Fitting a nanobody to the helices of FliT

The surface this nanobody covers on FliT, a protein from Andreprevotia, is largely helical, with hydrophobic side chains flanked by polar and charged ones. All structures and binding effects here are computed, and none has been tested by experiment.

Target sequence: MAVPDVSIIVQAMHALAARFNEAVSRGDWQAVFDAMPQWQVLQGQLRDIDWQAMAPAQRDALAQSLRNLQTLVDGLAEHAEAWRPELAALLQGSTTSSKLQQAYR

Starting nanobody: QVQLQESGGGLVQAGGSLRLSCAASGYTVRDAFNGWYRQAPGKEREFVAAIFLDDYTDYADSVKGRFTISRDNAKNTVYLQMNSLKPEDTAVYYCAAILLSGDGGTYWGQGTQVTVSS

The predicted pose of the binder on its target:
């Protein structure tokens, strides 16, 4: 089965974000930087969401999960600005926010 | 073509142990996000465990301390060691992979039944 399962991708990104929060609480920004390639690949895979093919309930549930993820990312990015501004930009990549905008345009 | 084949399921008494295997072909398990999910009758599929490319592992709260995900790169196989099994662990267990090569996609196995009797 080659069709992307967006829910498992978003769950993997939630797991990475939780891992990043824990590393930040220790001051271990290198751990976040080292795992960033995994984050970026998962972000890229979200680009293929076909919102028009989803039932309204499924679309709303995914949009809420993406909003929850974006909130977590924004918090991490605020912490990153003081230490490594380029990392904050990578965390807030346009893919998650862009997908929410596409869903409700 | 990517294939995931689960094995190791069966009937076990509460408190017992099982080891599930997920034999992967068409990709290298070291180069993917690999995970285990389960679905009980009438319930939604739920996350159980995952192992990342750098061996970081994550678990659902309901299985922490009892289940261990691991992989054997030489056999290209992902494992789920399940200890201290409870009747509520009864489900079909699926392995899954997210290939991290851009457009690599997501893949599921066929599932293996685990039944825990009291």
């Amino acid at each position: 089965m080659a069709v992307p399962d967006v829910s498992i991708i978003v769950q993997a990104m939630h797991a990475l974000a939780a891992r990043f929060n824990e590393a930040v609480s220790r001051g271990d920004w290198q751990a976040v930087f080292d795992a960033m390639p995994q984050w970026q690949v998962l972000q890229g895979q979200l680009r293929d969401i076909d919102w028009q093919a989803m039932a309204p309930a499924q679309r709303d549930a995914l949009a809420q999960s993406l909003r929850n993820l974006q909130t977590l990312v924004d918090g991490l990015a605020e912490h990153a600005e003081a230490w490594r501004p380029e990392l904050a930009a990578l965390l807030q990549g346009s893919t998650t926010s862009s997908k929410l905008q596409q869903a409700y345009r | 073509q990517v294939q995931l084949q689960e094995s190791g399921g069966g009937l076990v008494q509460a408190g017992g142990s099982l080891r599930l295997s997920c034999a992967a072909s068409g990709y290298t398990v070291r180069d993917a996000f690999n995970g285990w999910y389960r679905q009980a009758p009438g319930k939604e599929r739920e996350f159980v465990a995952a192992i990342f490319l750098d061996d970081y592992t994550d678990y659902a709260d309901s299985v922490k301390g009892r289940f261990t995900i691991s992989r054997d790169n030489a056999k290209n196989t992902v494992y789920l060691q399940m200890n201290s099994l409870k009747p509520e662990d009864t489900a079909v267990y699926y392995c899954a992979a997210i290939l991290l090569s851009g457009d690599g996609g997501t893949y599921w196995g066929q599932g293996t039944q685990v039944t825990v009797s009291s």

Residues are numbered sequentially along each chain, not by an antibody scheme. At the outset, the binder's CDR3 loop lies over target I8, I9, V41 and L42, its CDR1 touches A12, and its CDR2 covers A15, L16 and R19. Each round alters the incumbent, the best design so far.

In round 1, if we introduce I98L and T106Y, what we see is far looser predicted binding. In the incumbent's CDR3, I98 packs against target I8, I9 and L42, while T106 hydrogen-bonds to the target backbone at V3 and D5. The variant has no reliable pose. Leucine branches differently and tyrosine is much larger than threonine, so either might spoil a close fit.

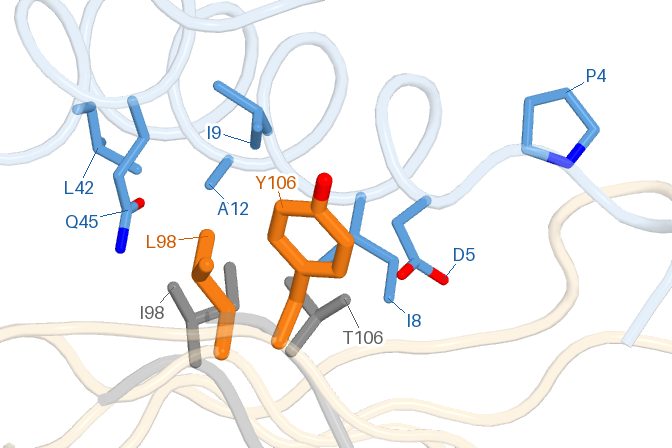
I98L and T106Y near target D5, I8, I9 and L42, with old side chains gray, new ones orange and target residues blue. Throughout, dashed lines are the polar contacts of just the one model drawn; the description keeps to bonds found in a majority of the models.

In round 2, the F33L, F52I and Y107S changes sharply decrease predicted affinity. They remove binder rings from target A12, from A15 and L16, and from A2, respectively. Lost packing is a plausible cause, but the variant cannot be placed with confidence, and no change can be singled out.

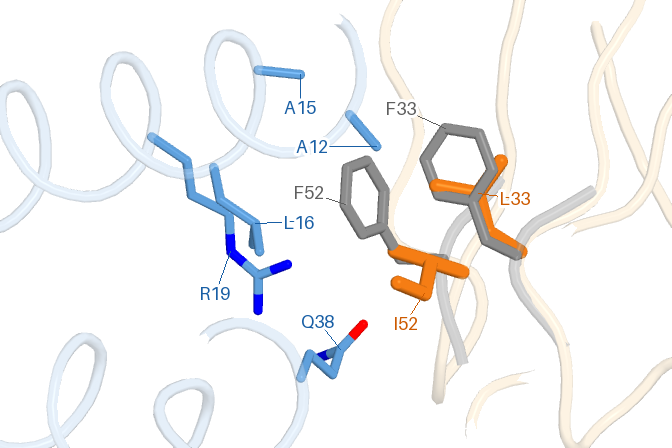
F33L and F52I near target A12, A15 and L16, with the variant laid onto the earlier pose.

For round 3, one would expect the F52Q, I98A and S101P variant to bind far more weakly than the incumbent. No dependable pose emerges. Binder position 52 turns polar beside target L16, and alanine probably cannot fill the space I98 occupied. S101 had no lasting contact, though proline could reshape CDR3.

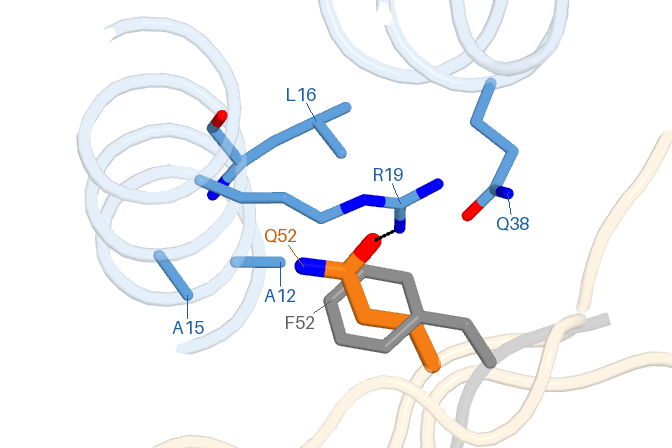
F52Q near target A15, L16 and R19.

Following L53P and A96G in round 4, the binder is predicted to bind more strongly, and both changes are kept. Before and after, position 53 in CDR2 only grazes target Q38, and position 96 in CDR3 only grazes I8. Binder T106 shifts a hydrogen bond from the backbone of target D5 to its side chain, and Y107 leaves target A2. These contacts do not explain the gain, which may come from altered loop shape.

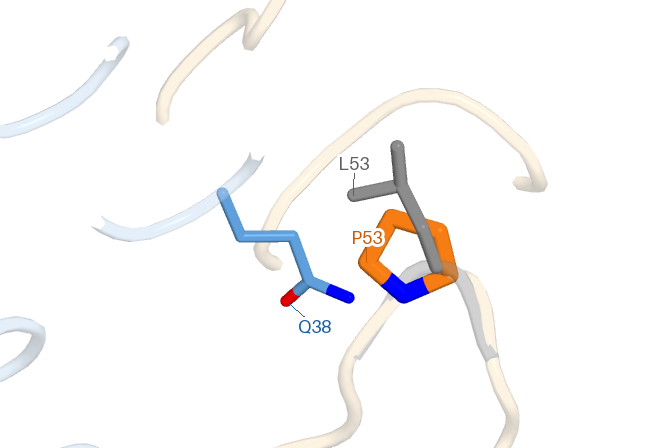
L53P beside target Q38.

In round 5, the G105L variant's affinity probably sinks below the incumbent's. The CDR3 glycine brushed target Q45, and leucine merely brushes Q45 and A2. Neighbors rearrange: the binder's backbone hydrogen bond to Q45 passes from L99 to G104, L100 trades target V41 for Q38, and T106 loses its bond to D5. Glycine may permit a loop shape that leucine disfavors.

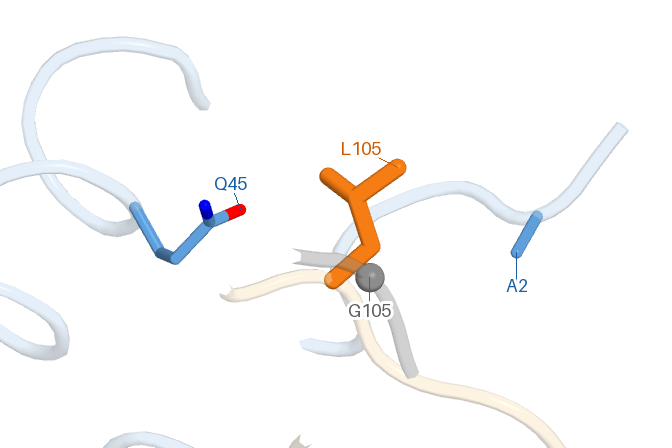
G105L near target A2 and Q45.

If we introduce F33Y in round 6, the prediction is tighter binding, and this variant becomes the incumbent. Both rings pack from CDR1 against target I8 and A12. The added hydroxyl may suit the polar surroundings of this hydrophobic patch, but no new contact accounts for the improvement.

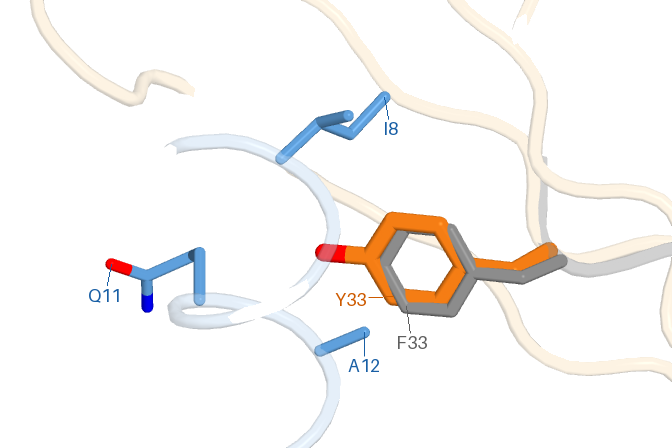
F33Y beside target I8, Q11 and A12.

In round 7, the Y33S, L100Y and G105F changes greatly lower predicted affinity. Serine gives up the ring's packing on target I8 and A12, and F105 lacks the backbone hydrogen bond that G105 now makes to target Q45, although G104 picks one up. Y100 adds target V41 to leucine's contacts with Q38 and L42, apparently too little to compensate.

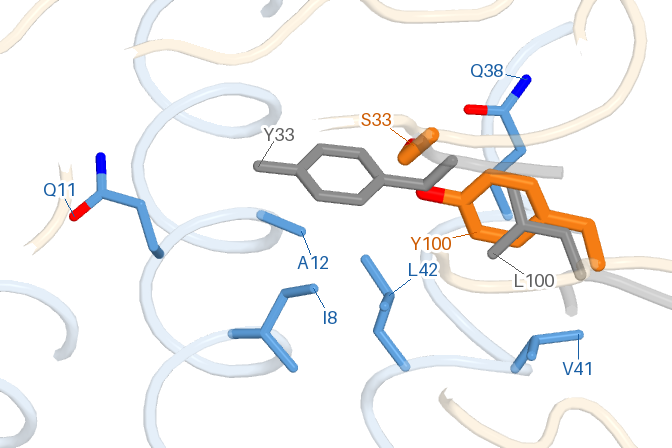
Y33S and L100Y near target I8, A12, Q38, V41 and L42.

With Y33R, F52Y and D58V in round 8, one would expect much weaker binding. Arginine brings charge to the ring's site on target I8 and A12, tyrosine adds a hydroxyl near target L16, and valine replaces a CDR2 aspartate resting on target A15. The pose is too uncertain to show which matters.

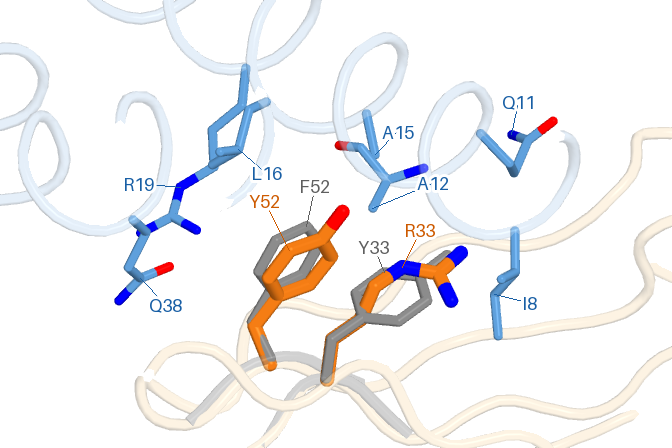
Y33R and F52Y near target I8, A12, A15 and L16, with the variant laid onto the earlier pose.

Following Y33L and T106E in round 9, the binder is predicted to bind far more weakly, with no trustworthy pose. Position 33 again loses its ring. Binder T106 hydrogen-bonded to target D5 and packed against I8 and I9, and a glutamate there could be repelled by the negative charge of D5.

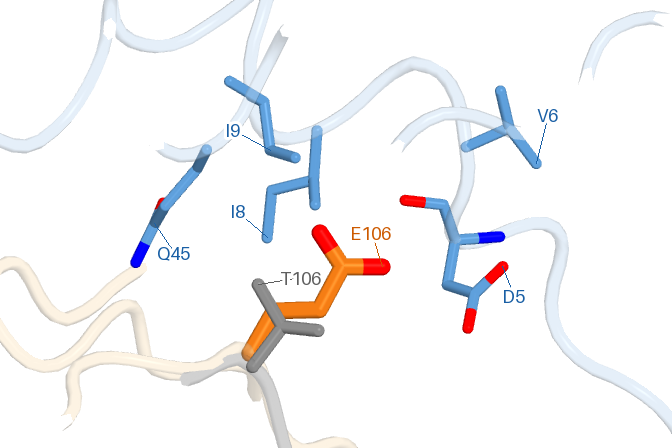
T106E near target D5, I8 and I9.

In round 10, the F52V, L99N and T106P variant's affinity probably rises above the incumbent's, and all three changes carry forward. V52 keeps target L16 but releases A15, while position 99 stays marginal, near target V41. P106 packs on target D5 and I8 without threonine's hydrogen bond and may stiffen CDR3. Binder Y33 gains target Q11, and P53 gains packing on Q38 and a backbone hydrogen bond to R19, which loses its salt bridge to binder D54. CDR2 seems to settle differently, but the credit belongs to the set.

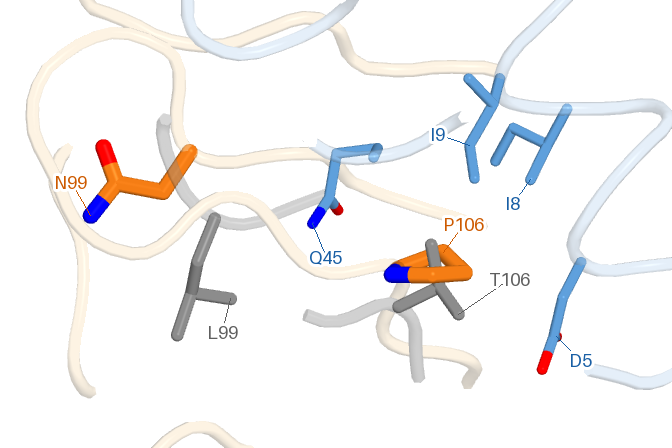
L99N and T106P near target D5, I8, I9 and Q45.

If we introduce Y56N and I98E in round 11, predicted binding becomes far looser. The CDR2 tyrosine lay across target A18, R19 and E22, whereas asparagine hardly reaches E22. E98 keeps target L42, gains A12 and hydrogen-bonds to Q45, but abandons I8 and I9. A charge probably suits this hydrophobic site poorly, and the return of binder D54's salt bridge does not rescue the design.

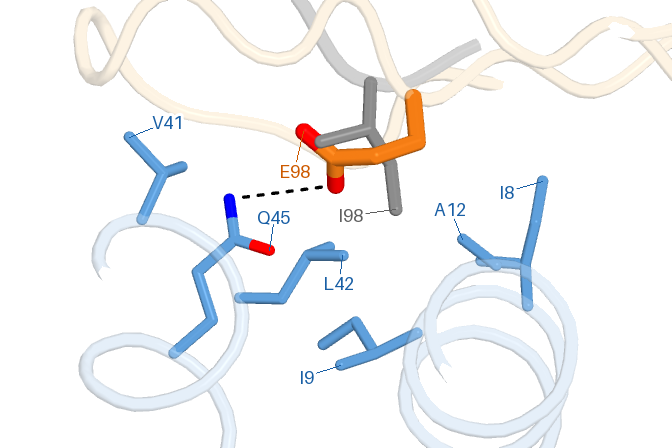
I98E among target I8, I9, A12, L42 and Q45.

In round 12, the A50L, Y56H and G96Y changes steeply reduce predicted affinity. L50 in CDR2 newly skims target A12 and A15, and H56 retains only R19. Y96 packs against target I8, while binder Y33 moves from I8 and Q11 to Q38 and L42. The added bulk may be crowding Y33 out of its site.

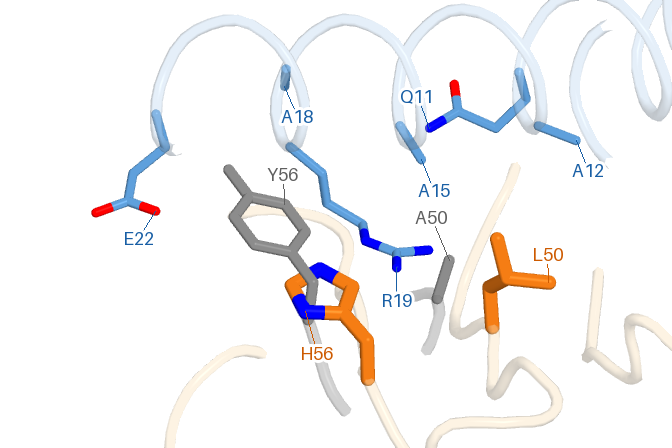
A50L and Y56H near target A12, A15, A18, R19 and E22.

In round 13, one would expect Y56H alone to bind about as tightly as the incumbent, which stays in place. Histidine preserves the packing on target A18, R19 and E22 and adds a hydrogen bond to E22. Either ring seems adequate, which suggests that the previous loss depends on A50L, G96Y or both.

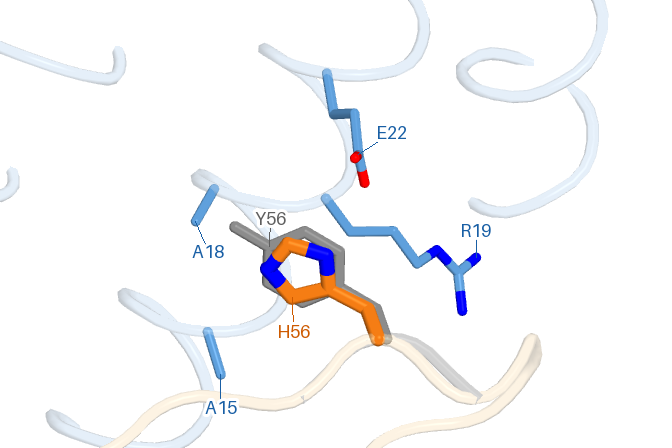
Y56H against target A18, R19 and E22.

Following Y33P, D58F and G105T in round 14, the binder is predicted to bind much more weakly. Proline removes the ring from target I8, Q11 and A12, and phenylalanine cannot supply the hydrogen bond D58 now makes to target Q11. Threonine may restrict the backbone that bonds to target Q45. Without a credible pose, these remain guesses.

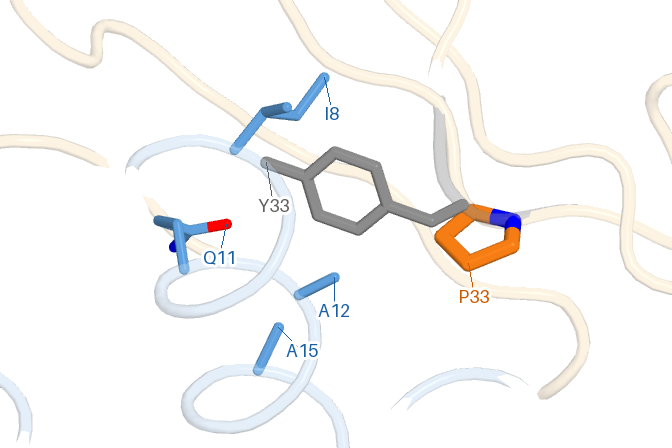
Y33P near target I8, Q11 and A12, with the variant laid onto the earlier pose.

In round 15, the I98T and G104L variant's affinity probably falls far below the incumbent's. T98 keeps target I9 and hydrogen-bonds to Q45 but loses I8 and L42. L104 turns a glancing contact into packing on target V41 and Q45, with a backbone hydrogen bond to Q45, while binder V52 loses target L16. Gains at the edge seem a poor trade for central hydrophobic packing.

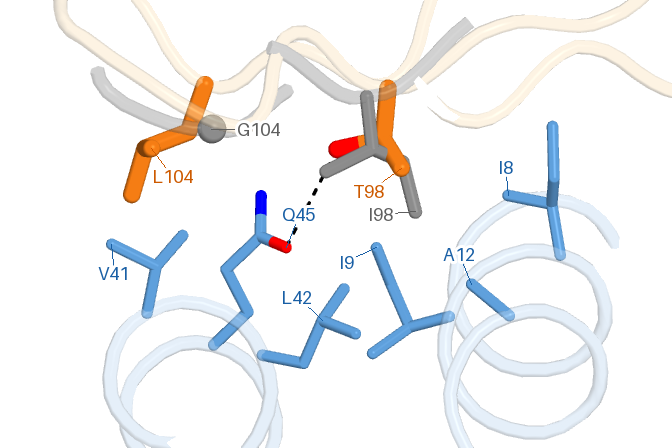
I98T and G104L near target I8, I9, V41, L42 and Q45.

If we introduce P53Y, G104H and P106N in round 16, we see far looser predicted binding. Y53 reaches target L16, R19, F20 and A35 but forfeits proline's backbone bond to R19. H104 packs on target V41 and bonds to Q45, as binder G105 lets go of Q45, and N106 keeps target I8 but loses D5. Binder D58 also loses its bond to target Q11. Removing the prolines may cost more in loop shape than the new packing repays.

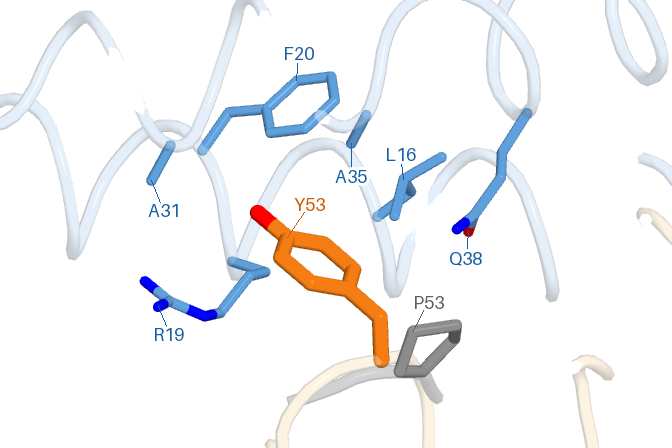
P53Y near target L16, R19, F20 and A35.

In round 17, the G96E and G102K changes markedly decrease predicted affinity. These CDR3 glycines lightly touched target I8 and V41, respectively. The binder now adopts a different pose, with E96 just reaching target Q45 and K102 just reaching Q38. Long charged side chains may not fit the original arrangement.

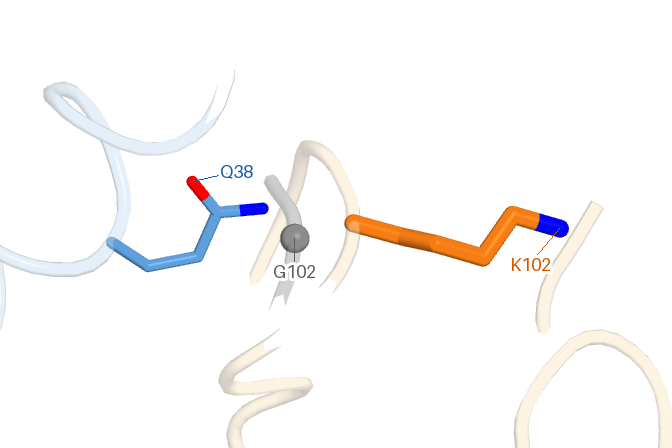
G102K near target Q38, with the old binder laid onto the new pose.

The best design overall is the one from round 10, carrying F33Y, F52V, L53P, A96G, L99N and T106P. It has a confidently modeled interface and is predicted to bind far better than the starting nanobody.

Final sequence: QVQLQESGGGLVQAGGSLRLSCAASGYTVRDAYNGWYRQAPGKEREFVAAIVPDDYTDYADSVKGRFTISRDNAKNTVYLQMNSLKPEDTAVYYCGAINLSGDGGPYWGQGTQVTVSS

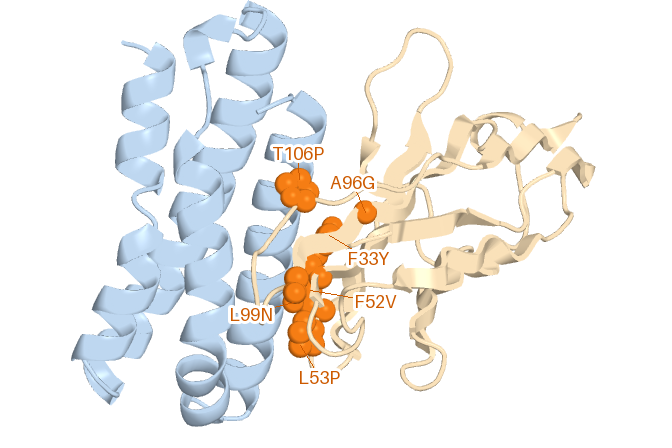
The final complex, with the target pale blue, the binder pale orange and side chains that differ from the start as orange spheres.

Against this target, the predictions favor hydrophobic packing around I8, supplied by tyrosine at binder position 33, isoleucine at 98, proline at 106, and framework Y37 and W108. I98 also covers target I9 and, with binder L100, target L42. In CDR2, they favor valine at 52 against target L16, proline at 53, and tyrosine or histidine at 56 across target A18, R19 and E22. Hydrogen bonds line the edges, from binder D58 to target Q11, W108 to D5, and the backbones of P53 and G105 to R19 and Q45.

The predictions disfavor losing the ring at binder position 33, making 98 polar or charged, placing an acid near target D5, and enlarging the CDR3 glycines. Most of these warnings come from combined changes, and only G105L was isolated, so they are stronger guides to the overall pattern than to any single position.